# Designing a nanobody against a MerR family regulator

The target, a MerR family transcriptional regulator from Bacteroidota (possibly one domain of it): MRDRVLVSVNEIMIHHQLDDTFINQVENYQLVSFVIKNSQKFIIADEMPRMEKIIRLHYDLDINMEGIEVIKNMLDRMEALQDEVRKLQNRLNIYE

The starting nanobody: EVQLVESGGGLVQAGGSLRLSCVASGITIKDDSLAWYRQPPGNERDWVATIGDDSTAYADSVKGRFTVSRDNAKNTLYLQMNSLEPEDTATYYCWDIDPDIWGQGTLVTVSS

Co-folded model of the target and the binder:
């Protein structure tokens, strides 16, 4: 099974009380990857931690979407590092 | 020890200018995304500006008046504040977003 798990954007919007304007801006700045399926928007589950950080930066820390776009490369580097740590931890567990 | 230390705050008349500095020690800020925040008396912290690799962004209330910049040789973040208004009165904080380090703040008071 190679299919990725998808998370409904509508459910994310209800859970976090987000509006369409925010979602459109996230899409326009290409901050996360959206998947269209049956005319509905989804996010690949692997990108949910990134989406949660964007929500927090905007709604809790008051950074506008232009400001979040400025830090996009830092978000990319954080995710790449977290993935590498996970891979190294999995390799160590195999040898023990 | 990792620290961010703001300086340059003080009392200034409306219409004036002030430059804030945020000196980092224990880390190099060259490739970091950094931000300025301010907390007006009795209010929550508000975002002011963010600087990334080659780009900046500003809150609408300061756009055109404030400029964020970085001097990598001095490991220092700056906020140039022009055309100051009494509503700009606040304690200003710098923030290194990753690794999530805040400074102690510097007070700016703008009088009429």
């Amino acid at each position: 099974m190679r299919d990725r798990v998808l998370v409904s954007v509508n459910e994310i919007m209800i859970h976090h009380q987000l509006d369409d304007t925010f979602i459109n801006q996230v899409e326009n700045y290409q901050l996360v990857s959206f998947v269209i399926k049956n005319s509905q928007k989804f996010i690949i589950a692997d990108e949910m931690p990134r989406m949660e950080k964007i929500i927090r930066l905007h709604y809790d820390l008051d950074i506008n979407m232009e400001g979040i776009e400025v830090i996009k490369n830092m978000l990319d580097r954080m995710e790449a590092l977290q993935d590498e740590v996970r891979k190294l931890q999995n390799r160590l567990n195999i040898y023990e | 020890e990792v620290q961010l230390v703001e300086s340059g705050g003080g009392l200034v008349q409306a219409g004036g200018s002030l430059r804030l500095s945020c000196v980092a020690s224990g880390i190099t800020i060259k490739d970091d995304s950094l931000a300025w925040y301010r907390q007006p008396p009795g209010n929550e912290r508000d975002w002011v500006a963010t600087i990334g690799d080659d780009s900046t962004a500003y809150a609408d209330s300061v756009k055109g008046r404030f400029t964020v910049s970085r001097d990598n040789a001095k490991n220092t973040l700056y906020l140039q504040m022009n055309s100051l208004e009494p509503e700009d009165t606040a304690t200003y904080y710098c923030w290194d977003i990753d690794p999530d380090i805040w400074g102690q703040g510097t007070l700016v008071t703008v009088s009429s």

The site is mostly helical. The target presents hydrophobic Leu57, Leu61, Val70, Ile71 and Met74, charged Glu66 and Arg77, and a loop from Asp62 to Asn64. The nanobody meets it with its three CDR loops and framework residues such as Tyr37 and Trp47. Numbering is sequential along each chain, not by an antibody scheme, and all mutations are in the nanobody.

Every structure and binding outcome here is computed, not measured.

## Round 1: Asp32Glu + Ser33Ile + Thr50Val + Thr56His

How do these CDR1 and CDR2 mutations compare with the start? Predicted binding is improved, and this becomes the current lead.

Ile33 keeps serine's contacts with target Ile71 and Met74 and adds Leu75. Val50 extends from target Val70 to Gly67 and Ile71. Glu32 and His56 only graze the target. Replacing hydroxyls with hydrocarbon plausibly suits this greasy helix face, outweighing losses such as binder Asp31's backbone hydrogen bond to target Arg77, though no mutation is tested alone.

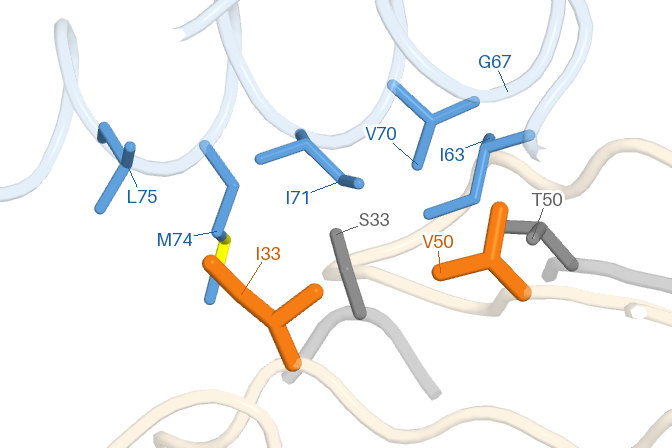
Thr50Val and Ser33Ile beside target Gly67, Val70, Ile71, Met74 and Leu75, with old side chains gray, new ones orange and target residues blue. These views use one predicted model apiece and draw its polar contacts as dashes; the text goes by what most predictions agree on, which may be fewer bonds.

## Round 2: Asp53Asn + Trp95Phe

What follows from removing a CDR2 charge and shrinking a CDR3 ring? The design is expected to be a stronger binder, and both mutations carry forward.

Asn53 still lies against target Met74 but gives up the salt bridge to Arg77. Phe95 rests on target Leu61, as tryptophan did. Elsewhere, binder Asp98 gains a salt bridge to target Lys53, which may compensate.

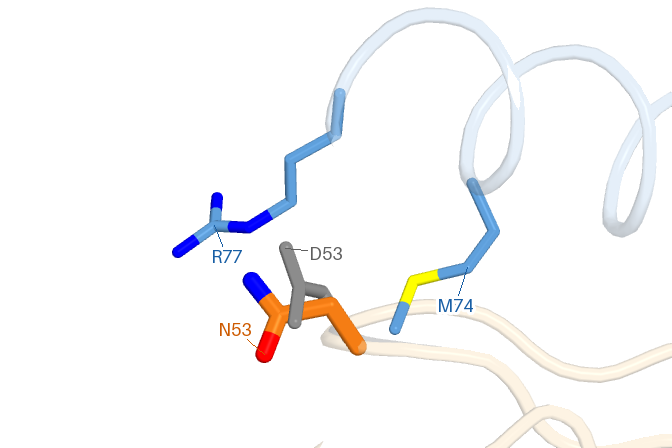
Asp53Asn beside target Met74 and Arg77.

## Round 3: Ile33Met + Ser55Thr

Do two conservative swaps matter? Predicted binding is reduced, so the current lead stays.

In the lead, Ile33 now also reaches target Met78, a contact that Met33 lacks. Thr55 only brushes target Val70, where serine sat snugly. Both positions seem sensitive to shape.

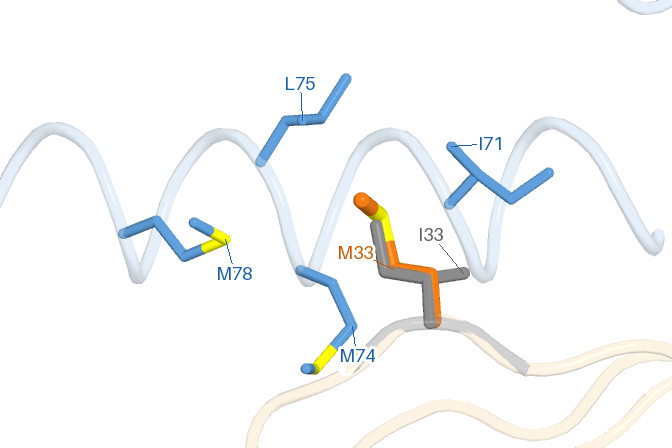
Ile33Met beside target Ile71, Met74, Leu75 and Met78.

## Round 4: Asp31Phe + Ile33Leu + Asn53Met + Ala57Arg

How do these CDR1 and CDR2 replacements fare? The variant is far less likely to bind, by the model, and is dropped.

No reliable binding mode emerges, so the cause is unclear. The mutations disturb Ile33's hydrophobic patch and add bulk where Asp31 and Asn53 face target Met74 and Ala57 meets target Glu66.

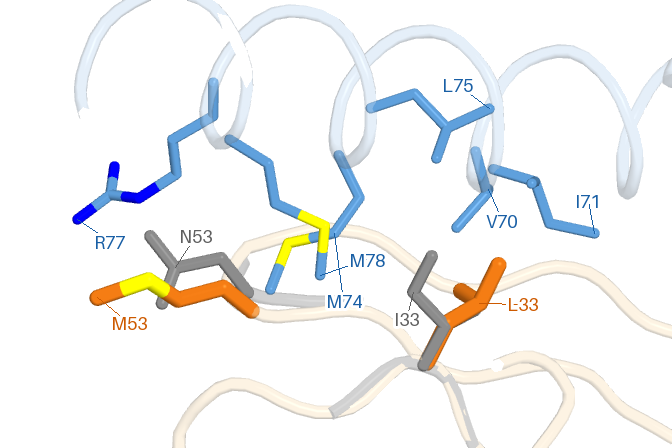
Ile33Leu and Asn53Met, overlaid on the earlier design's pose, near target Ile71, Met74, Leu75 and Met78.

## Round 5: Gly52Lys + Asn53Asp + Ser55Asp

What happens with three new charges in CDR2? They are predicted to be strongly deleterious and are discarded.

The model cannot place this nanobody with confidence. Asp53 was tolerated earlier, which points toward the other two mutations: both put charge where small residues faced hydrophobic target Val70.

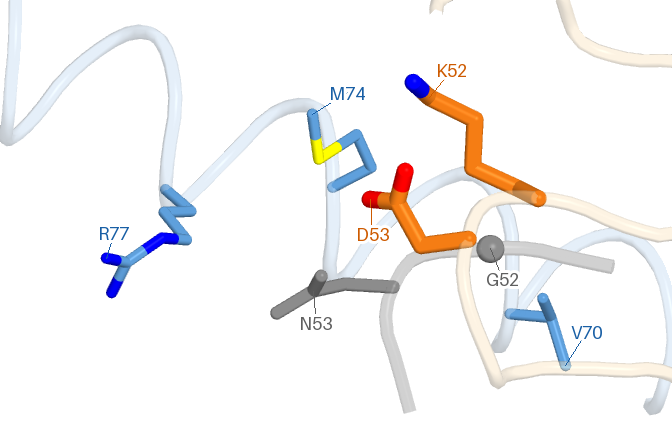
Gly52Lys and Asn53Asp near target Val70, Met74 and Arg77.

## Round 6: Ile33Tyr + Ala57Asn

What does an aromatic at 33 do alongside an amide at 57? Predicted binding is greatly reduced, and the lead stands.

Tyr33 gains target Val70 and a hydrogen bond to the backbone of Met74, but loses Leu75 and Met78. Asn57 stays against target Glu66. Binder Asp98 also loses its salt bridge, suggesting that the larger residues shift the fit.

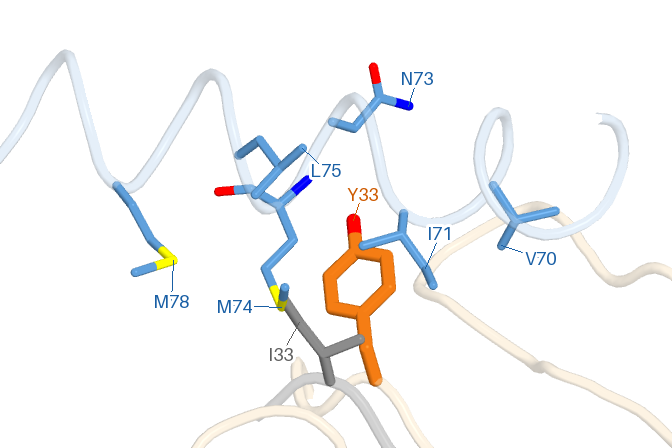
Ile33Tyr beside target Val70, Ile71, Met74, Leu75 and Met78.

## Round 7: Ile33Phe + Val50Thr + Tyr58Asp

How does phenylalanine at 33 fare with two polar CDR2 mutations? A much weaker binder is expected, so none is kept.

There is no trustworthy complex to inspect. Thr50 returns a hydroxyl to the contact with target Val70, Phe33 may be too bulky, and Asp58 alters the residue whose backbone bonded to target Asn64.

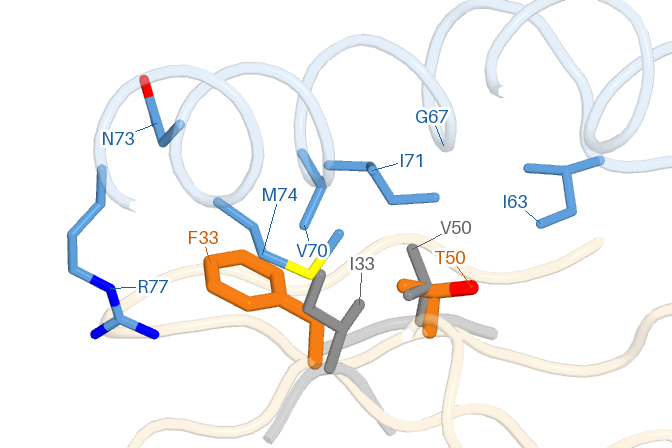
Ile33Phe and Val50Thr near target Gly67, Val70, Ile71 and Met74.

## Round 8: Ser55Gln + His56Met + Asp100Glu

What comes of these mutations in CDR2 and CDR3? The variant is more likely to bind, by the model, and becomes the current lead.

Gln55 keeps serine's contact with target Val70 and is long enough to hydrogen-bond to Asn73, the likeliest source of the gain. Met56, like histidine, merely skims target Val70, and Glu100 preserves aspartate's salt bridge to target Arg56. Binder Asn53 loses its packing against target Met74.

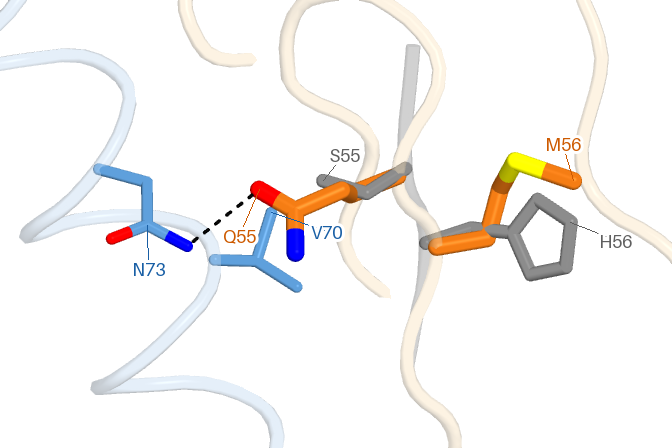
Ser55Gln and His56Met beside target Val70 and Asn73.

## Round 9: Ile33Glu + Ala59Pro

What is the effect of an acid at 33 and a proline at 59? Predicted binding falls sharply, leaving the lead in place.

Glu33 forms a salt bridge to target Arg77 but abandons Leu75 and Met78, and its charge lies against nonpolar Ile71 and Met74. Pro59 loses alanine's light touch on target Asn64. Hydrogen bonds from binder Trp47, Gln55 and Tyr58 disappear too, and the new ion pair apparently cannot repay these losses.

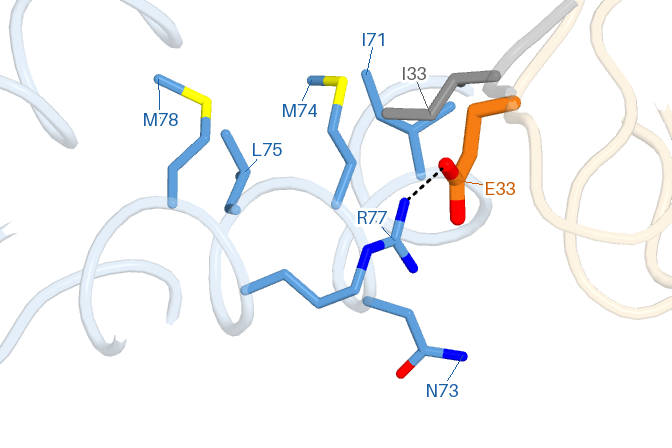
Ile33Glu beside target Ile71, Met74, Leu75, Arg77 and Met78.

## Round 10: Glu32Gln + Ile33Thr + Tyr58Phe + Phe95Asn

How does this set, spanning all three loops, compare? It is predicted to be deleterious and is set aside.

Thr33 only grazes target Ile71 and Met74, and Asn95 loses target Leu61, so reduced hydrophobic packing is the probable cause. Gln32 changes little. Phe58 retains the bond to target Asn64, which uses the binder's backbone and needs no hydroxyl.

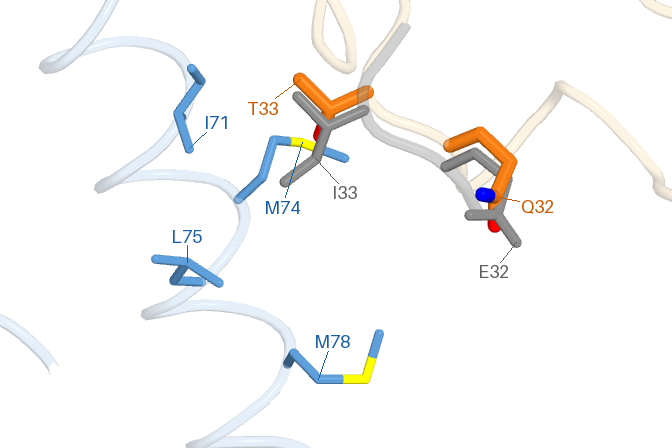
Ile33Thr and Glu32Gln beside target Ile71, Met74, Leu75 and Met78.

## Round 11: Tyr58Trp + Ala59Pro + Phe95Ile

What if these three positions are reshaped but stay largely nonpolar? The model makes binding much less likely, and the lead is retained.

Ile95 makes no lasting contact, suggesting that target Leu61 needs a ring's reach. Trp58 loses the backbone bond to target Asn64, and binder Trp47 loses its bond to target Asp62. Both bonds also vanished in round 9, so Pro59 may distort this edge.

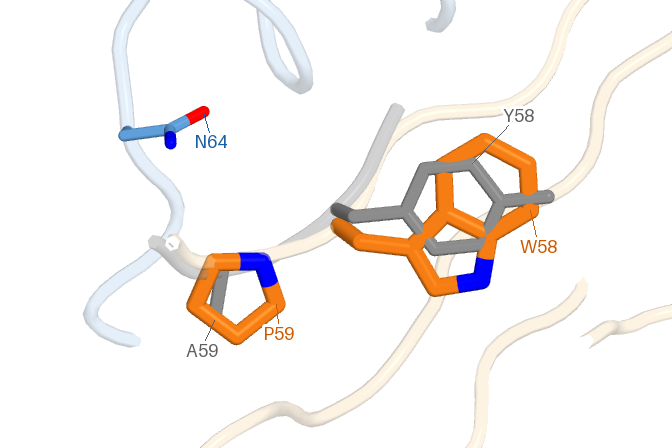
Tyr58Trp and Ala59Pro beside target Asn64.

## Round 12: Glu32Asp + Ile33Val + Ala59Tyr

How do two shorter CDR1 side chains combine with a larger one at 59? The result is expected to be a far weaker binder and is not kept.

Val33 holds target Ile71 and Met74 but, one carbon shorter, misses Leu75 and Met78. Asp32 and Tyr59 make no stable contact. Binder Trp47 again loses its backbone bond, and new packing by binder Tyr37 and Trp102 does not appear to compensate.

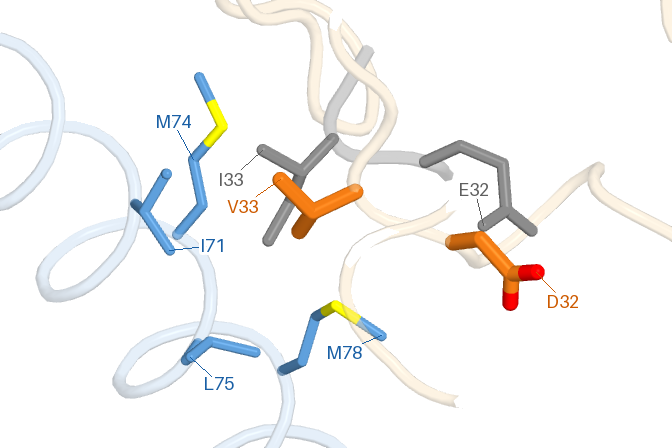
Ile33Val and Glu32Asp beside target Ile71, Met74, Leu75 and Met78.

## Round 13: Ala57Thr + Tyr58Asn + Glu100Ser

What do small polar residues do here? Predicted binding is strongly reduced, and the lead holds.

Thr57 trades target Glu66 for Val70. Asn58 loses target Asn64, and Trp47's backbone bond goes too. Ser100 hydrogen-bonds to target Arg56 in place of a salt bridge. Several polar anchors seem to loosen together.

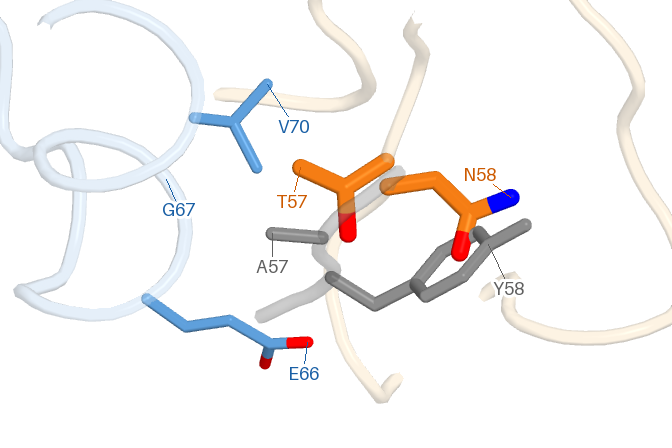
Ala57Thr and Tyr58Asn near target Glu66, Gly67 and Val70.

## Round 14: Ala57Arg + Ile97Leu

What does an arginine at 57 do, paired with leucine at 97? The pair is predicted to be highly deleterious and is dropped.

Arg57 spreads over target Glu66, Gly67 and Val70 without forming a salt bridge. Leu97 keeps target Ile71 and adds Leu57. These gains do not explain the outcome, although binder Val50 loses target Val70, hinting that arginine crowds it.

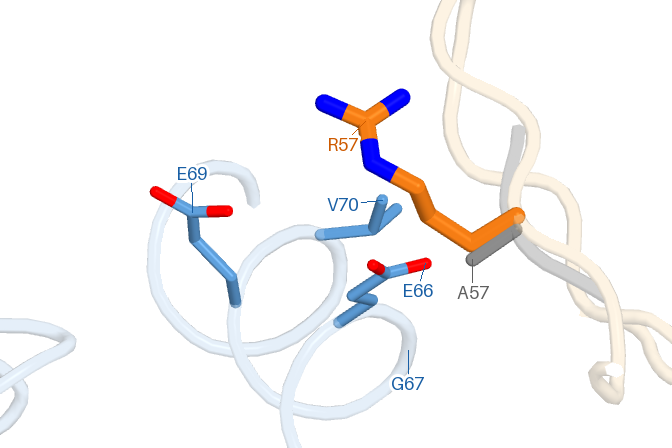
Ala57Arg beside target Glu66, Gly67, Glu69 and Val70.

## Round 15: Ile33Arg + Tyr58Trp + Asp98Ala

How does a more positively charged nanobody fare? It is far less likely to bind, by the model, so the lead remains.

Arg33 brings charge to target Ile71 and Met74 while losing Leu75 and Met78. Ala98 cannot pair with target Lys53. Trp58 keeps the backbone bond to target Asn64 this time, so the other two mutations look more responsible.

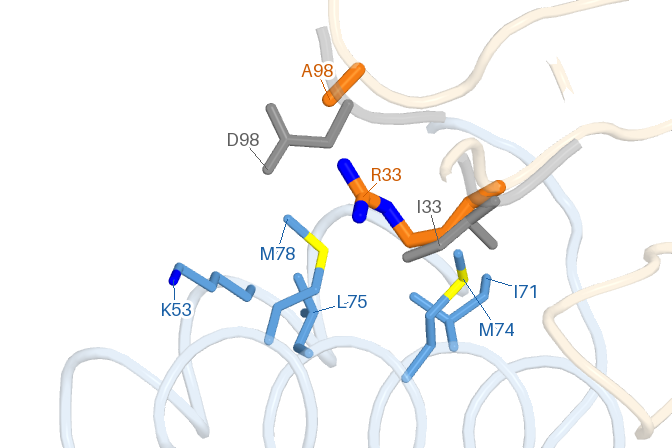
Ile33Arg and Asp98Ala near target Lys53, Ile71, Met74, Leu75 and Met78.

## Round 16: Ile33Arg + Asp98Leu + Glu100Met

What if arginine at 33 comes with hydrophobic residues in CDR3? A much weaker binder is expected, and the variant is discarded.

Arg33 hydrogen-bonds to the backbone of target Val70, while Leu98 covers target Met74, Leu75 and Met78. However, the salt bridges to target Lys53 and Arg56 are gone, and Met100 finds no partner. The replacement contacts seem a poor trade.

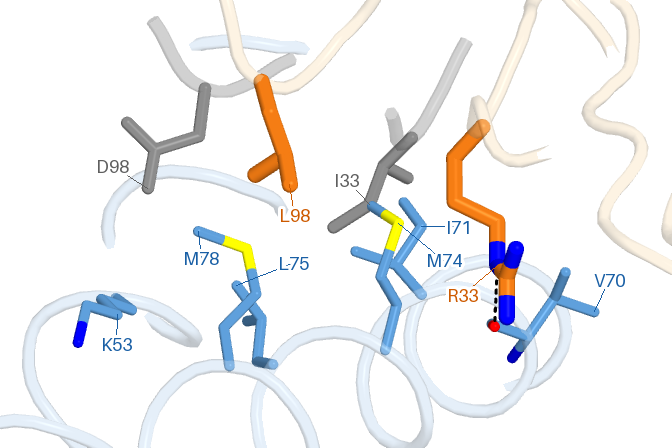
Ile33Arg and Asp98Leu near target Lys53, Val70, Met74, Leu75 and Met78.

## Round 17: Ile51Asp + Gly52Ser + Phe95Trp

What follows from two polar CDR2 mutations and tryptophan's return at 95? Predicted binding is greatly reduced, and the lead is unchanged.

Trp95 still meets target Leu61. Asp51 loses a faint contact with target Val70, Ser52 loses one with target Met74, and binder Asp54 gains a salt bridge to target Arg77. These changes hardly account for the drop. Position 51 usually faces the nanobody's core, where a charge could unsettle CDR2.

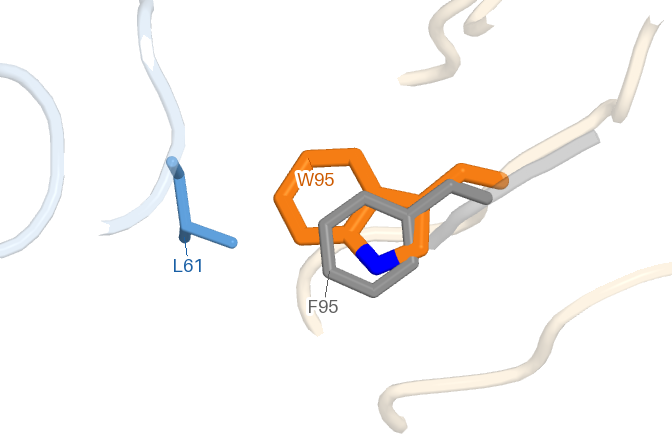
Phe95Trp beside target Leu61.

## The resulting design

The best design is that of round 8: EVQLVESGGGLVQAGGSLRLSCVASGITIKDEILAWYRQPPGNERDWVAVIGNDQMAYADSVKGRFTVSRDNAKNTLYLQMNSLEPEDTATYYCFDIDPEIWGQGTLVTVSS

It carries Asp32Glu + Ser33Ile + Thr50Val + Asp53Asn + Ser55Gln + Thr56Met + Trp95Phe + Asp100Glu. It is expected to be a far stronger binder than the start, and its interface is modelled with confidence.

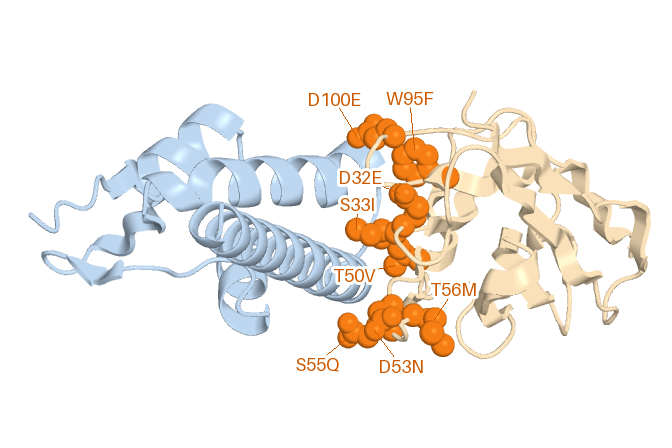
The final complex, with the target pale blue, the nanobody pale orange and side chains that differ from the start as orange spheres.

## What this target wants

Because mutations came in groups, preferences at single positions are inferences. The predictions favor a closely fitted hydrophobic center: Ile33 against target Ile71, Met74, Leu75 and Met78, Val50 against target Gly67, Val70 and Ile71, and Ile97 against target Ile71. Binder Tyr37 and an aromatic at 95 cover target Leu61.

Around this center, they favor Gln55 reaching target Asn73, acids at 98 and 100 for target Lys53 and Arg56, and binder Lys63 paired with target Glu66. Binder Trp47 and Tyr58 supply backbone bonds to the target's Asp62 and Asn64.

The predictions disfavor replacing Ile33, enlarging Ala57 or Ala59, putting charge at 51 or 52, and removing the CDR3 acids. A salt bridge to target Arg77 appears dispensable, and extra contacts do not seem to help when they cost the central packing or its surrounding anchors.